The target is the ATP-binding protein of a bacterial high-affinity branched-chain amino acid ABC transporter.

Target sequence: MLTVRKLDAFYGEIQTLHGIDLDVLEGEVVSVVGANAAGKTTLLNAISGTVERYGRVSFFDQDIGTLPPHAIARHGLVQVPEGRRLFPFMTVRENLELGAFAPHARAHRAESLEKVFDLMPRLRERSGQLAGSMSGGEQQMCAIGRALMAKPRAIMFDEPTLGLAPIMVDVVFKLVRSIKETGITILLVEQNVKHSLAMSDRGYVLENGHIVLSGPAADLLTDPRLKEAYLGG

Starting nanobody, numbered sequentially along the chain: EVQLVESGGGLVQPGGSLTLSCAASGSISSFDELAWYRQAPGKKRELVAGITSSGRTYYMDSVKGRFTISRDNAKNSVYLQMNSLRAEDTAVYYCAAYVLLYGNVYAYWGQGTLVTVSS

Predicted starting complex, target first:
Amino acid sequence: MLTVRKLDAFYGEIQTLHGIDLDVLEGEVVSVVGANAAGKTTLLNAISGTVERYGRVSFFDQDIGTLPPHAIARHGLVQVPEGRRLFPFMTVRENLELGAFAPHARAHRAESLEKVFDLMPRLRERSGQLAGSMSGGEQQMCAIGRALMAKPRAIMFDEPTLGLAPIMVDVVFKLVRSIKETGITILLVEQNVKHSLAMSDRGYVLENGHIVLSGPAADLLTDPRLKEAYLGG
Amino acid sequence: EVQLVESGGGLVQPGGSLTLSCAASGSISSFDELAWYRQAPGKKRELVAGITSSGRTYYMDSVKGRFTISRDNAKNSVYLQMNSLRAEDTAVYYCAAYVLLYGNVYAYWGQGTLVTVSS
């Protein structure tokens, strides 16, 4: 369970998030949607402790709002950043194995690797291939696999489908759904409002660093305010 | 915060040589991989050469035997020695540095330096 209360975040002197309140219950998929530059990536970075932030953030009843990024990650809160950030000169397997950095994850590295390969057989087929030689969609799947190697309790996805062809968007969303089915808690930041809400339990709409609308995803999908912005937008 | 600045680009005749340098504002010994990329007009940026912290190197096929990547940790610099230059090597060359932080890979990029190979 992730709880965020009155979260403010800054890049230098510029405040990017303004008093954000949100919850992600255990085993839940929650989406944060909004336009580019609404503050979606900043929200994830503030939760992960990689930007200047204030307010309260708790994860499974522990205050993580003052912890450094490495300590937050060791509590099992893992972020998949935008941009398919892999070591291009390491193999697929080498990139995946680096995800098992915490002691509890290292103890199960071989087991976790097999589970990742079972979930994403394409990565098994290319396990000895340099990561930089894969397509963008395959690189994104590798980055998601590396996050799973960390044995997370929760994963935060930062626009995991950005820049992918439509068929690969569907593949990635199917993968995220499969990850939810394993009991992992998910916070999904996406620009694709319809797809992300359709697979989520609840959603939040972020505009200019403020939460302006929230509720059950099914209700948001039929909300006239959201339909008007989505269709007119 | 780490900044990367490339230098050493310029105009050179086919068959000539250039050495590109990339100076880092911080220690390069903390990076897990260092690389050179290039982007020719109208083409996608492509990986040219890389070097890991263990000294393992990579070169794209078209530059093998002609280009050499190296690093000097004492000078916080990465080099690309380019020999036997060809017209198709004309591009803006970019330095990149990669590091693993908290389970994620982060990359830093330079602004680029232009290499023009023409007779």
């Amino acid at each position: 369970m992730l709880t965020v209360r009155k979260l403010d975040a800054f890049y230098g002197e510029i405040q990017t998030l303004h008093g954000i309140d949100l919850d992600v219950l255990e085993g839940e998929v929650v989406s944060v949607v909004g336009a580019n530059a609404a503050g979606k990536t900043t929200l994830l970075n503030a939760i992960s402790g990689t930007v200047e932030r204030y307010g309260r953030v708790s994860f499974f009843d522990q205050d993580i709002g003052t912890l450094p990024p490495h300590a937050i990650a060791r509590h099992g809160l893992v972020q998949v950043p935008e941009g398919r950030r892999l070591f291009p000169f390491m193999t697929v397997r080498e990139n995946l194995e680096l995800g098992a950095f915490a002691p509890h994850a290292r103890a199960h590295r071989a087991e976790s690797l097999e589970k990742v390969f079972d979930l994403m057989p394409r990565l098994r087929e290319r396990s000895g291939q340099l990561a930089g030689s894969m397509s963008g969609g395959e690189q994104q799947m590798c980055a998601i696999g590396r996050a799973l190697m960390a044995k997370p309790r929760a994963i935060m996805f930062d626009e995991p489908t950005l820049g992918l062809a439509p068929i690969m968007v569907d593949v990635v969303f199917k993968l995220v759904r499969s990850i939810k089915e394993t009991g992992i808690t998910i916070l999904l930041v996406e620009q694709n409002v319809k797809h992300s809400l359709a697979m989520s339990d609840r959603g939040y709409v972020l505009e200019n660093g403020h939460i302006v609308l929230s509720g059950p995803a099914a209700d948001l999908l039929t909300d006239p305010r959201l339909k008007e912005a989505y269709l007119g937008g | 915060e780490v900044q990367l600045v490339e230098s050493g680009g310029g105009l050179v005749q086919p068959g000539g040589s250039l050495t590109l340098s990339c100076a880092a504002s911080g220690s390069i010994s903390s990076f897990d991989e260092l690389a050179w990329y290039r982007q020719a007009p109208g083409k996608k940026r492509e990986l040219v050469a890389g070097i890991t912290s263990s000294g393992r190197t990579y070169y794209m096929d078209s530059v093998k035997g002609r280009f050499t990547i190296s690093r000097d940790n004492a000078k916080n610099s990465v080099y690309l020695q380019m020999n036997s230059l060809r017209a198709e090597d004309t591009a803006v060359y970019y330095c990149a540095a990669y590091v693993l932080l908290y389970g994620n890979v982060y990359a830093y990029w330079g602004q680029g330096t232009l290499v023009t190979v023409s007779s």

All structures here are computer models, and every effect on binding is predicted by scoring them, with nothing measured.

The first round makes the substitution R56G in the binder's CDR2, and predicted binding is weaker. In the starting design, R56 forms a salt bridge with target E94 and a hydrogen bond to the backbone of target F89. Glycine has no side chain to make either interaction, and the variant cannot be placed on the target with confidence. The arginine probably serves as a polar anchor, and it stays.

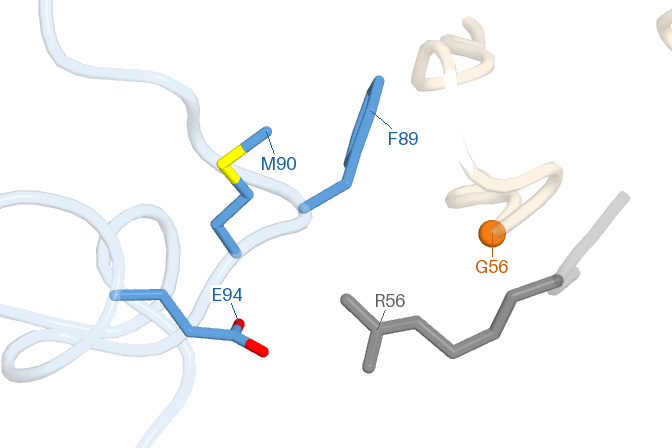
R56G beside target F89, M90 and E94, with the old side chain in gray, the new residue in orange and target residues in blue. The close-ups each come from a single predicted structure, whose polar contacts are dashed; the text follows the consensus of the predictions, so the two can differ.

The next round pairs V99S with G103L in CDR3, and the result is inferior to the starting design by the score. Binder V99 only grazes target F87, as G103 does target F101 and R146. The variant has no reliable pose, and such marginal contacts do not explain the loss. Replacing glycine may restrict the shape of the loop, but the two substitutions are not tested apart, and both are dropped.

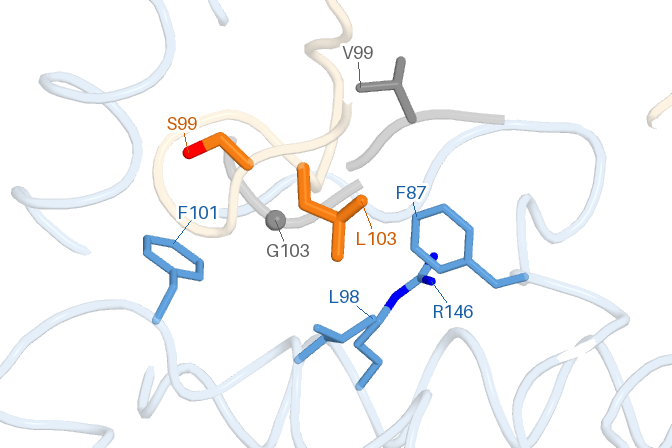
G103L and V99S, shown with target F87, L98, F101 and R146.

With D32L in CDR1, the modelled interface improves. Both the old aspartate and the new leucine rest against target F87, so the partner is the same and the chemistry differs. A carboxylate is costly to shield from water beside a phenyl ring, whereas leucine offers a matching nonpolar surface, which probably accounts for the gain. This becomes the best design so far.

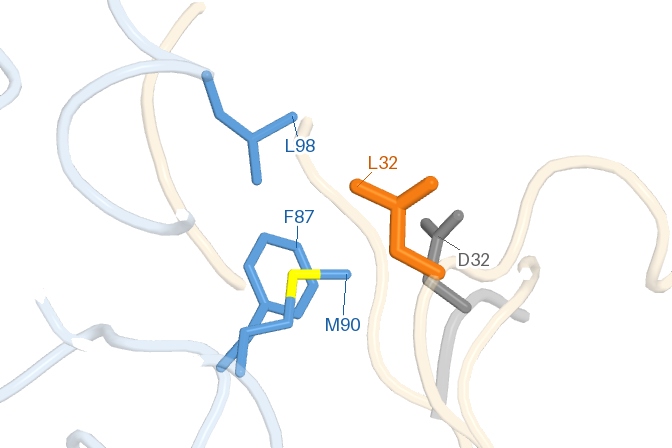
D32L, shown with target F87, M90 and L98.

On that background, V105L in CDR3 gives weaker predicted binding. Binder V105 fits against target R85, L86 and F87, while the leucine variant yields no trustworthy arrangement to inspect. Both side chains are hydrophobic, so the difference may lie in shape, with the shorter, beta-branched valine fitting this stretch more easily. V105 is retained.

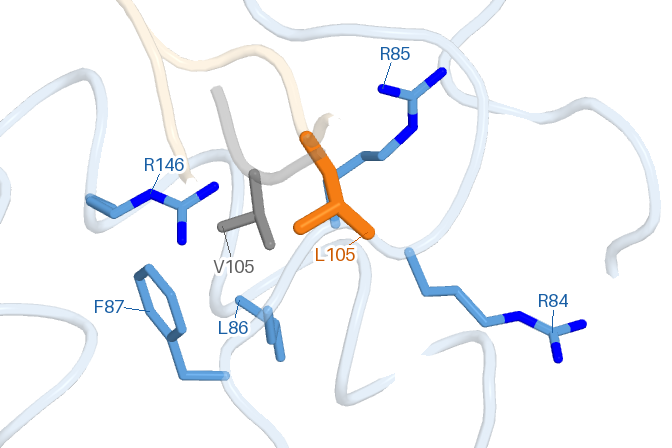
V105L, laid onto the earlier design's pose, with target R84, R85, L86, F87 and R146.

Y58A in CDR2 and V99E in CDR3 come together, and the design is far superior by the score. Binder A58 still packs against target F89, as the tyrosine does, and E99 brushes target F87 as lightly as the valine. Elsewhere, binder E33 and framework residue L47 gain contact with target P88, and L47 also reaches target G132, while E33 loses its hydrogen bond to the backbone of target M90. Removing a bulky ring may let the binder settle differently, though this round cannot divide the credit. Both substitutions are carried forward.

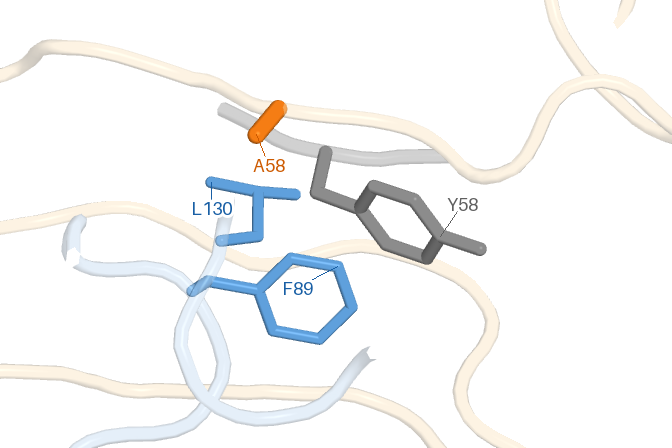
Y58A, shown with target F89 and L130.

The substitution E33I in CDR1 makes predicted binding much weaker. In the best design so far, E33 lies along target F87, P88 and F89 and hydrogen-bonds to the backbone of F89. Isoleucine has no polar side-chain atoms, and its variant finds no convincing pose. A loop rich in hydrophobic side chains still has backbone groups that need partners, which is probably why glutamate suits this spot. E33 stays.

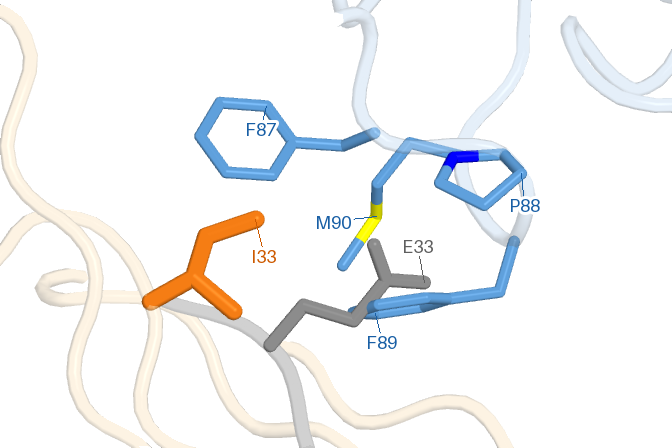
E33I, shown with target F87, P88, F89 and M90.

A round combining L32I in CDR1 with G103R in CDR3 is inferior by the score. Binder L32 contacts target F87 and L98, whereas I32 keeps F87 and trades L98 for M90. Where G103 only skims the target, R103 packs against target A73 and A150 and hydrogen-bonds to the backbone of A73. Added contacts therefore do not guarantee a better prediction. The altered packing at position 32 or the cost of confining a charged arginine could be responsible, and neither substitution is kept.

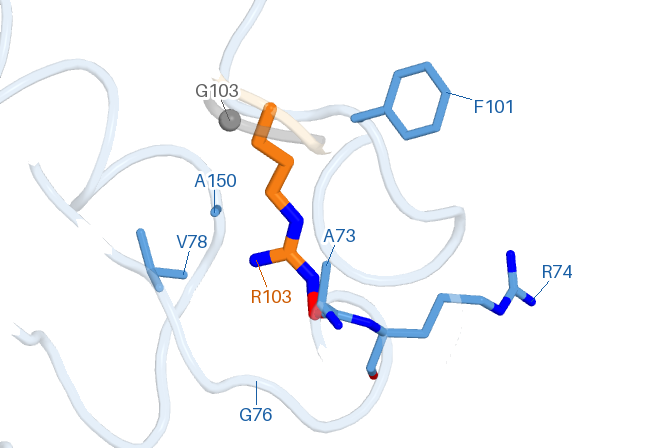
G103R, shown with target A73, R74, G76, V78, F101 and A150.

Next comes A35V in CDR1, and predicted binding is stronger. Alanine and valine both touch target F89, but valine brings more nonpolar surface and may fill the space beside the ring more completely. Nearby, binder E33 regains its hydrogen bond to the backbone of target M90 and gives up its packing against target P88, so some of the benefit could be indirect. V35 joins the best design so far.

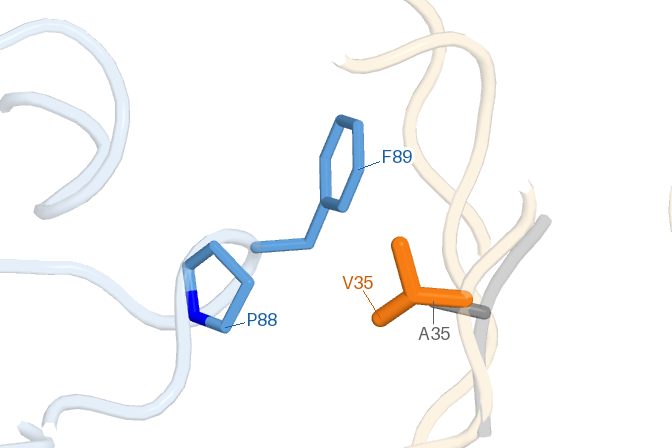
A35V, shown with target P88 and F89.

When E33T and V35E are made together, the modelled interface deteriorates sharply. Beforehand, binder E33 hydrogen-bonds to the backbone of target F89 and M90, and V35 sits against F89; afterwards, no dependable pose emerges. Threonine is probably too short to reproduce the glutamate's bonds, and E35 would put a charge beside an aromatic ring. Either could be harmful, and both are discarded.

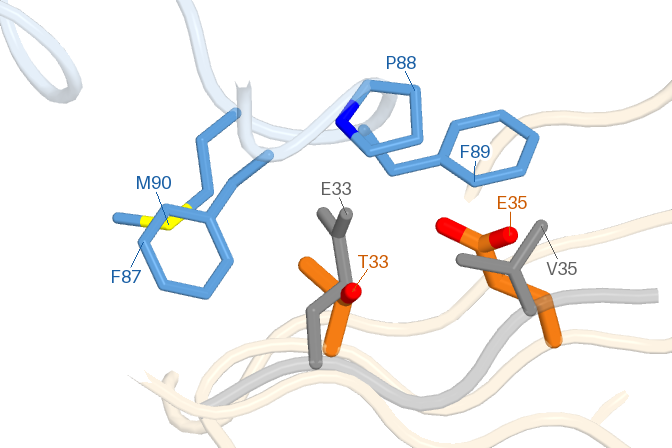
E33T and V35E, shown with target F87, P88, F89 and M90.

E99G in CDR3 leaves predicted binding essentially unchanged. Glutamate and glycine each make only glancing contact with target F87, so this side chain seems to contribute little. That hints that Y58A matters more in the earlier pairing with V99E, although a benefit from removing the valine is not excluded. The best design so far keeps E99.

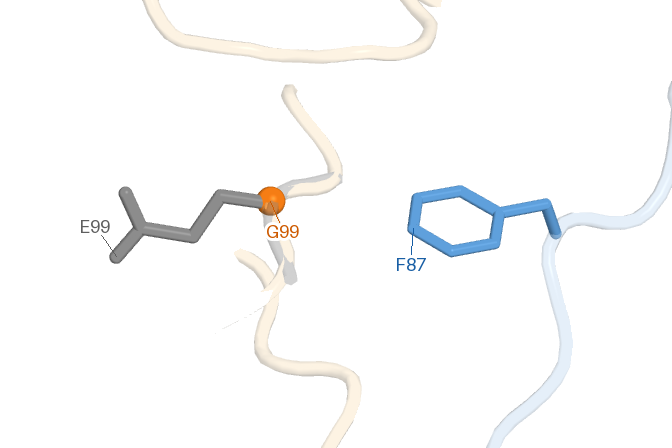
E99G, shown with target F87.

The CDR3 pair Y102T and V105W gives weaker predicted binding. Binder Y102 lies against target P69 and H70, but the smaller threonine reaches only H70. W105 keeps the valine's contacts with target R85 and F87 and adds a hydrogen bond to the backbone of R85. Meanwhile, binder L100 loses target F87, and binder N104 loses target P81. The large indole may displace the loop, or the missing tyrosine may leave it less supported. Neither substitution is adopted.

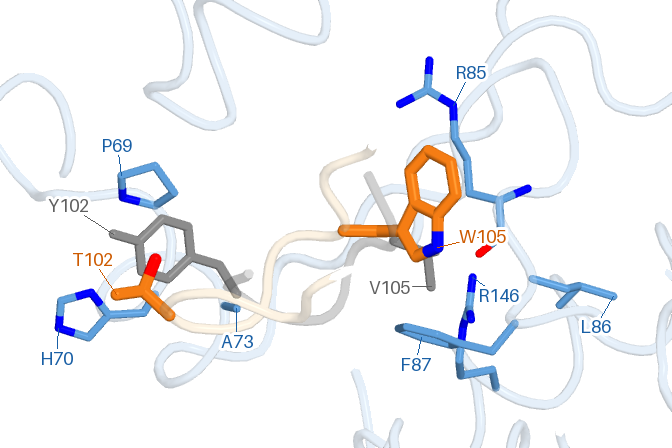
V105W and Y102T, shown with target P69, H70, A73, R85, L86, F87 and R146.

T52I in CDR2 with Y98K in CDR3 is superior by the score. Binder position 52 contacts target M90 before and after, and isoleucine is plausibly a better nonpolar partner for methionine. K98 preserves the tyrosine's packing against target F87 and P88, presumably through the hydrocarbon portion of its side chain, and binder E33 recovers contact with P88. The separate contributions are unknown, and both substitutions enter the best design so far.

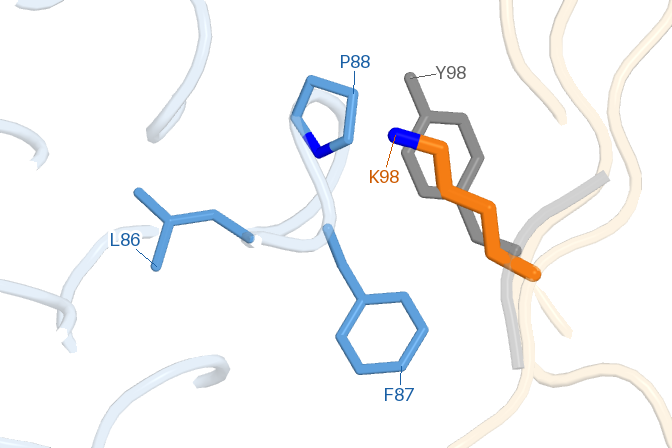
Y98K, shown with target L86, F87 and P88.

With L32S in CDR1 and R56H in CDR2, predicted binding is far weaker. Binder L32 covers target F87 and L98, while R56 bonds to target E94 and the backbone of target F89. The variant's placement is too uncertain to describe new contacts. Serine offers little nonpolar surface, and histidine is shorter than arginine and mostly uncharged, so two supports may be lost at once. That reading agrees with the earlier single substitutions at these positions, and L32 and R56 remain.

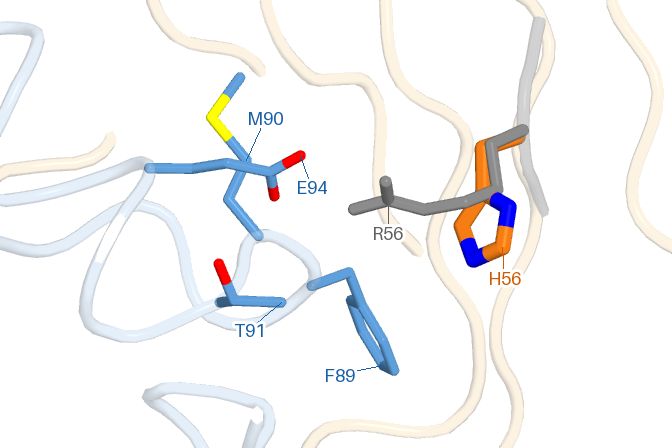
R56H, laid onto the earlier design's pose, with target F89, M90, T91 and E94.

Under E33F in CDR1, the modelled interface deteriorates greatly. Binder E33 runs along target F87, P88 and F89 and hydrogen-bonds to the backbone of F89 and M90, whereas the phenylalanine variant has no credible bound arrangement. A ring might seem a natural match for these aromatic neighbours, but it cannot replace a carboxylate's hydrogen bonds and may crowd the site. As with isoleucine, the missing polar group is a likely cause, and E33 is kept.

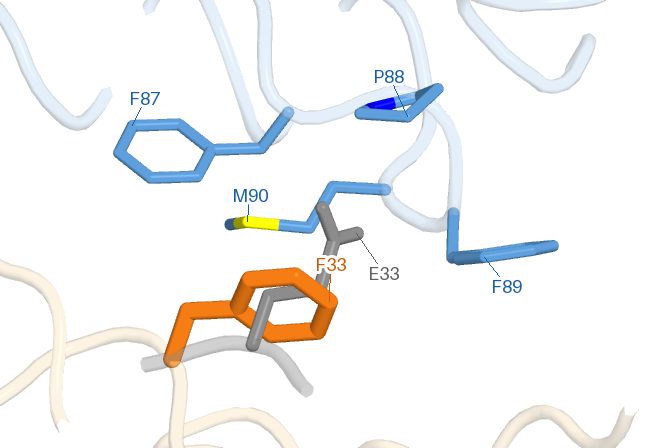
E33F, shown with target F87, P88, F89 and M90.

The best design overall carries D32L, A35V, T52I, Y58A, Y98K and V99E. It is far superior to the starting nanobody by the score, and its interface is predicted with confidence.

Final sequence: EVQLVESGGGLVQPGGSLTLSCAASGSISSFLELVWYRQAPGKKRELVAGIISSGRTAYMDSVKGRFTISRDNAKNSVYLQMNSLRAEDTAVYYCAAKELLYGNVYAYWGQGTLVTVSS

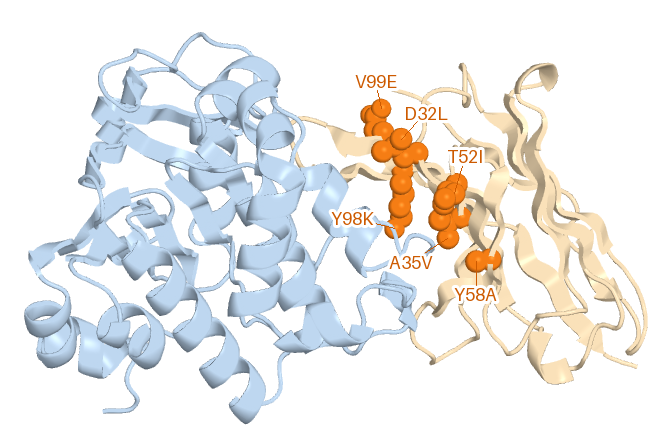
The whole final complex, with the target in pale blue, the binder in pale orange and the side chains that differ from the start as orange spheres.

The predictions favor a binder that surrounds the target loop from F87 to M90 with nonpolar surface while supplying partners for its backbone. Binder E33 and R56 provide those partners, and R56 also pairs with target E94. Every variant that replaces either one has weaker predicted binding, so the preference appears to be for a long acidic side chain at position 33 and a long basic one at 56.

Around these anchors, the models favor moderately sized aliphatic residues: binder L32 against target F87 and L98, V35 against target F89, and V105 along target R85 to F87. A small residue at binder position 58, isoleucine at 52 and lysine at 98 also fit, although each is supported only as part of a pair. Binder position 99 accepts glutamate or glycine about equally. Binder L47, M60, L100, Y102 and N104 complete the modelled interface, but none is tested on its own.

The predictions argue against trading the polar anchors for hydrophobic or shorter residues and against enlarging binder V105. More tentatively, they disfavor polar side chains at binder positions 32 and 35, and bulky replacements for G103, which appear only in paired substitutions.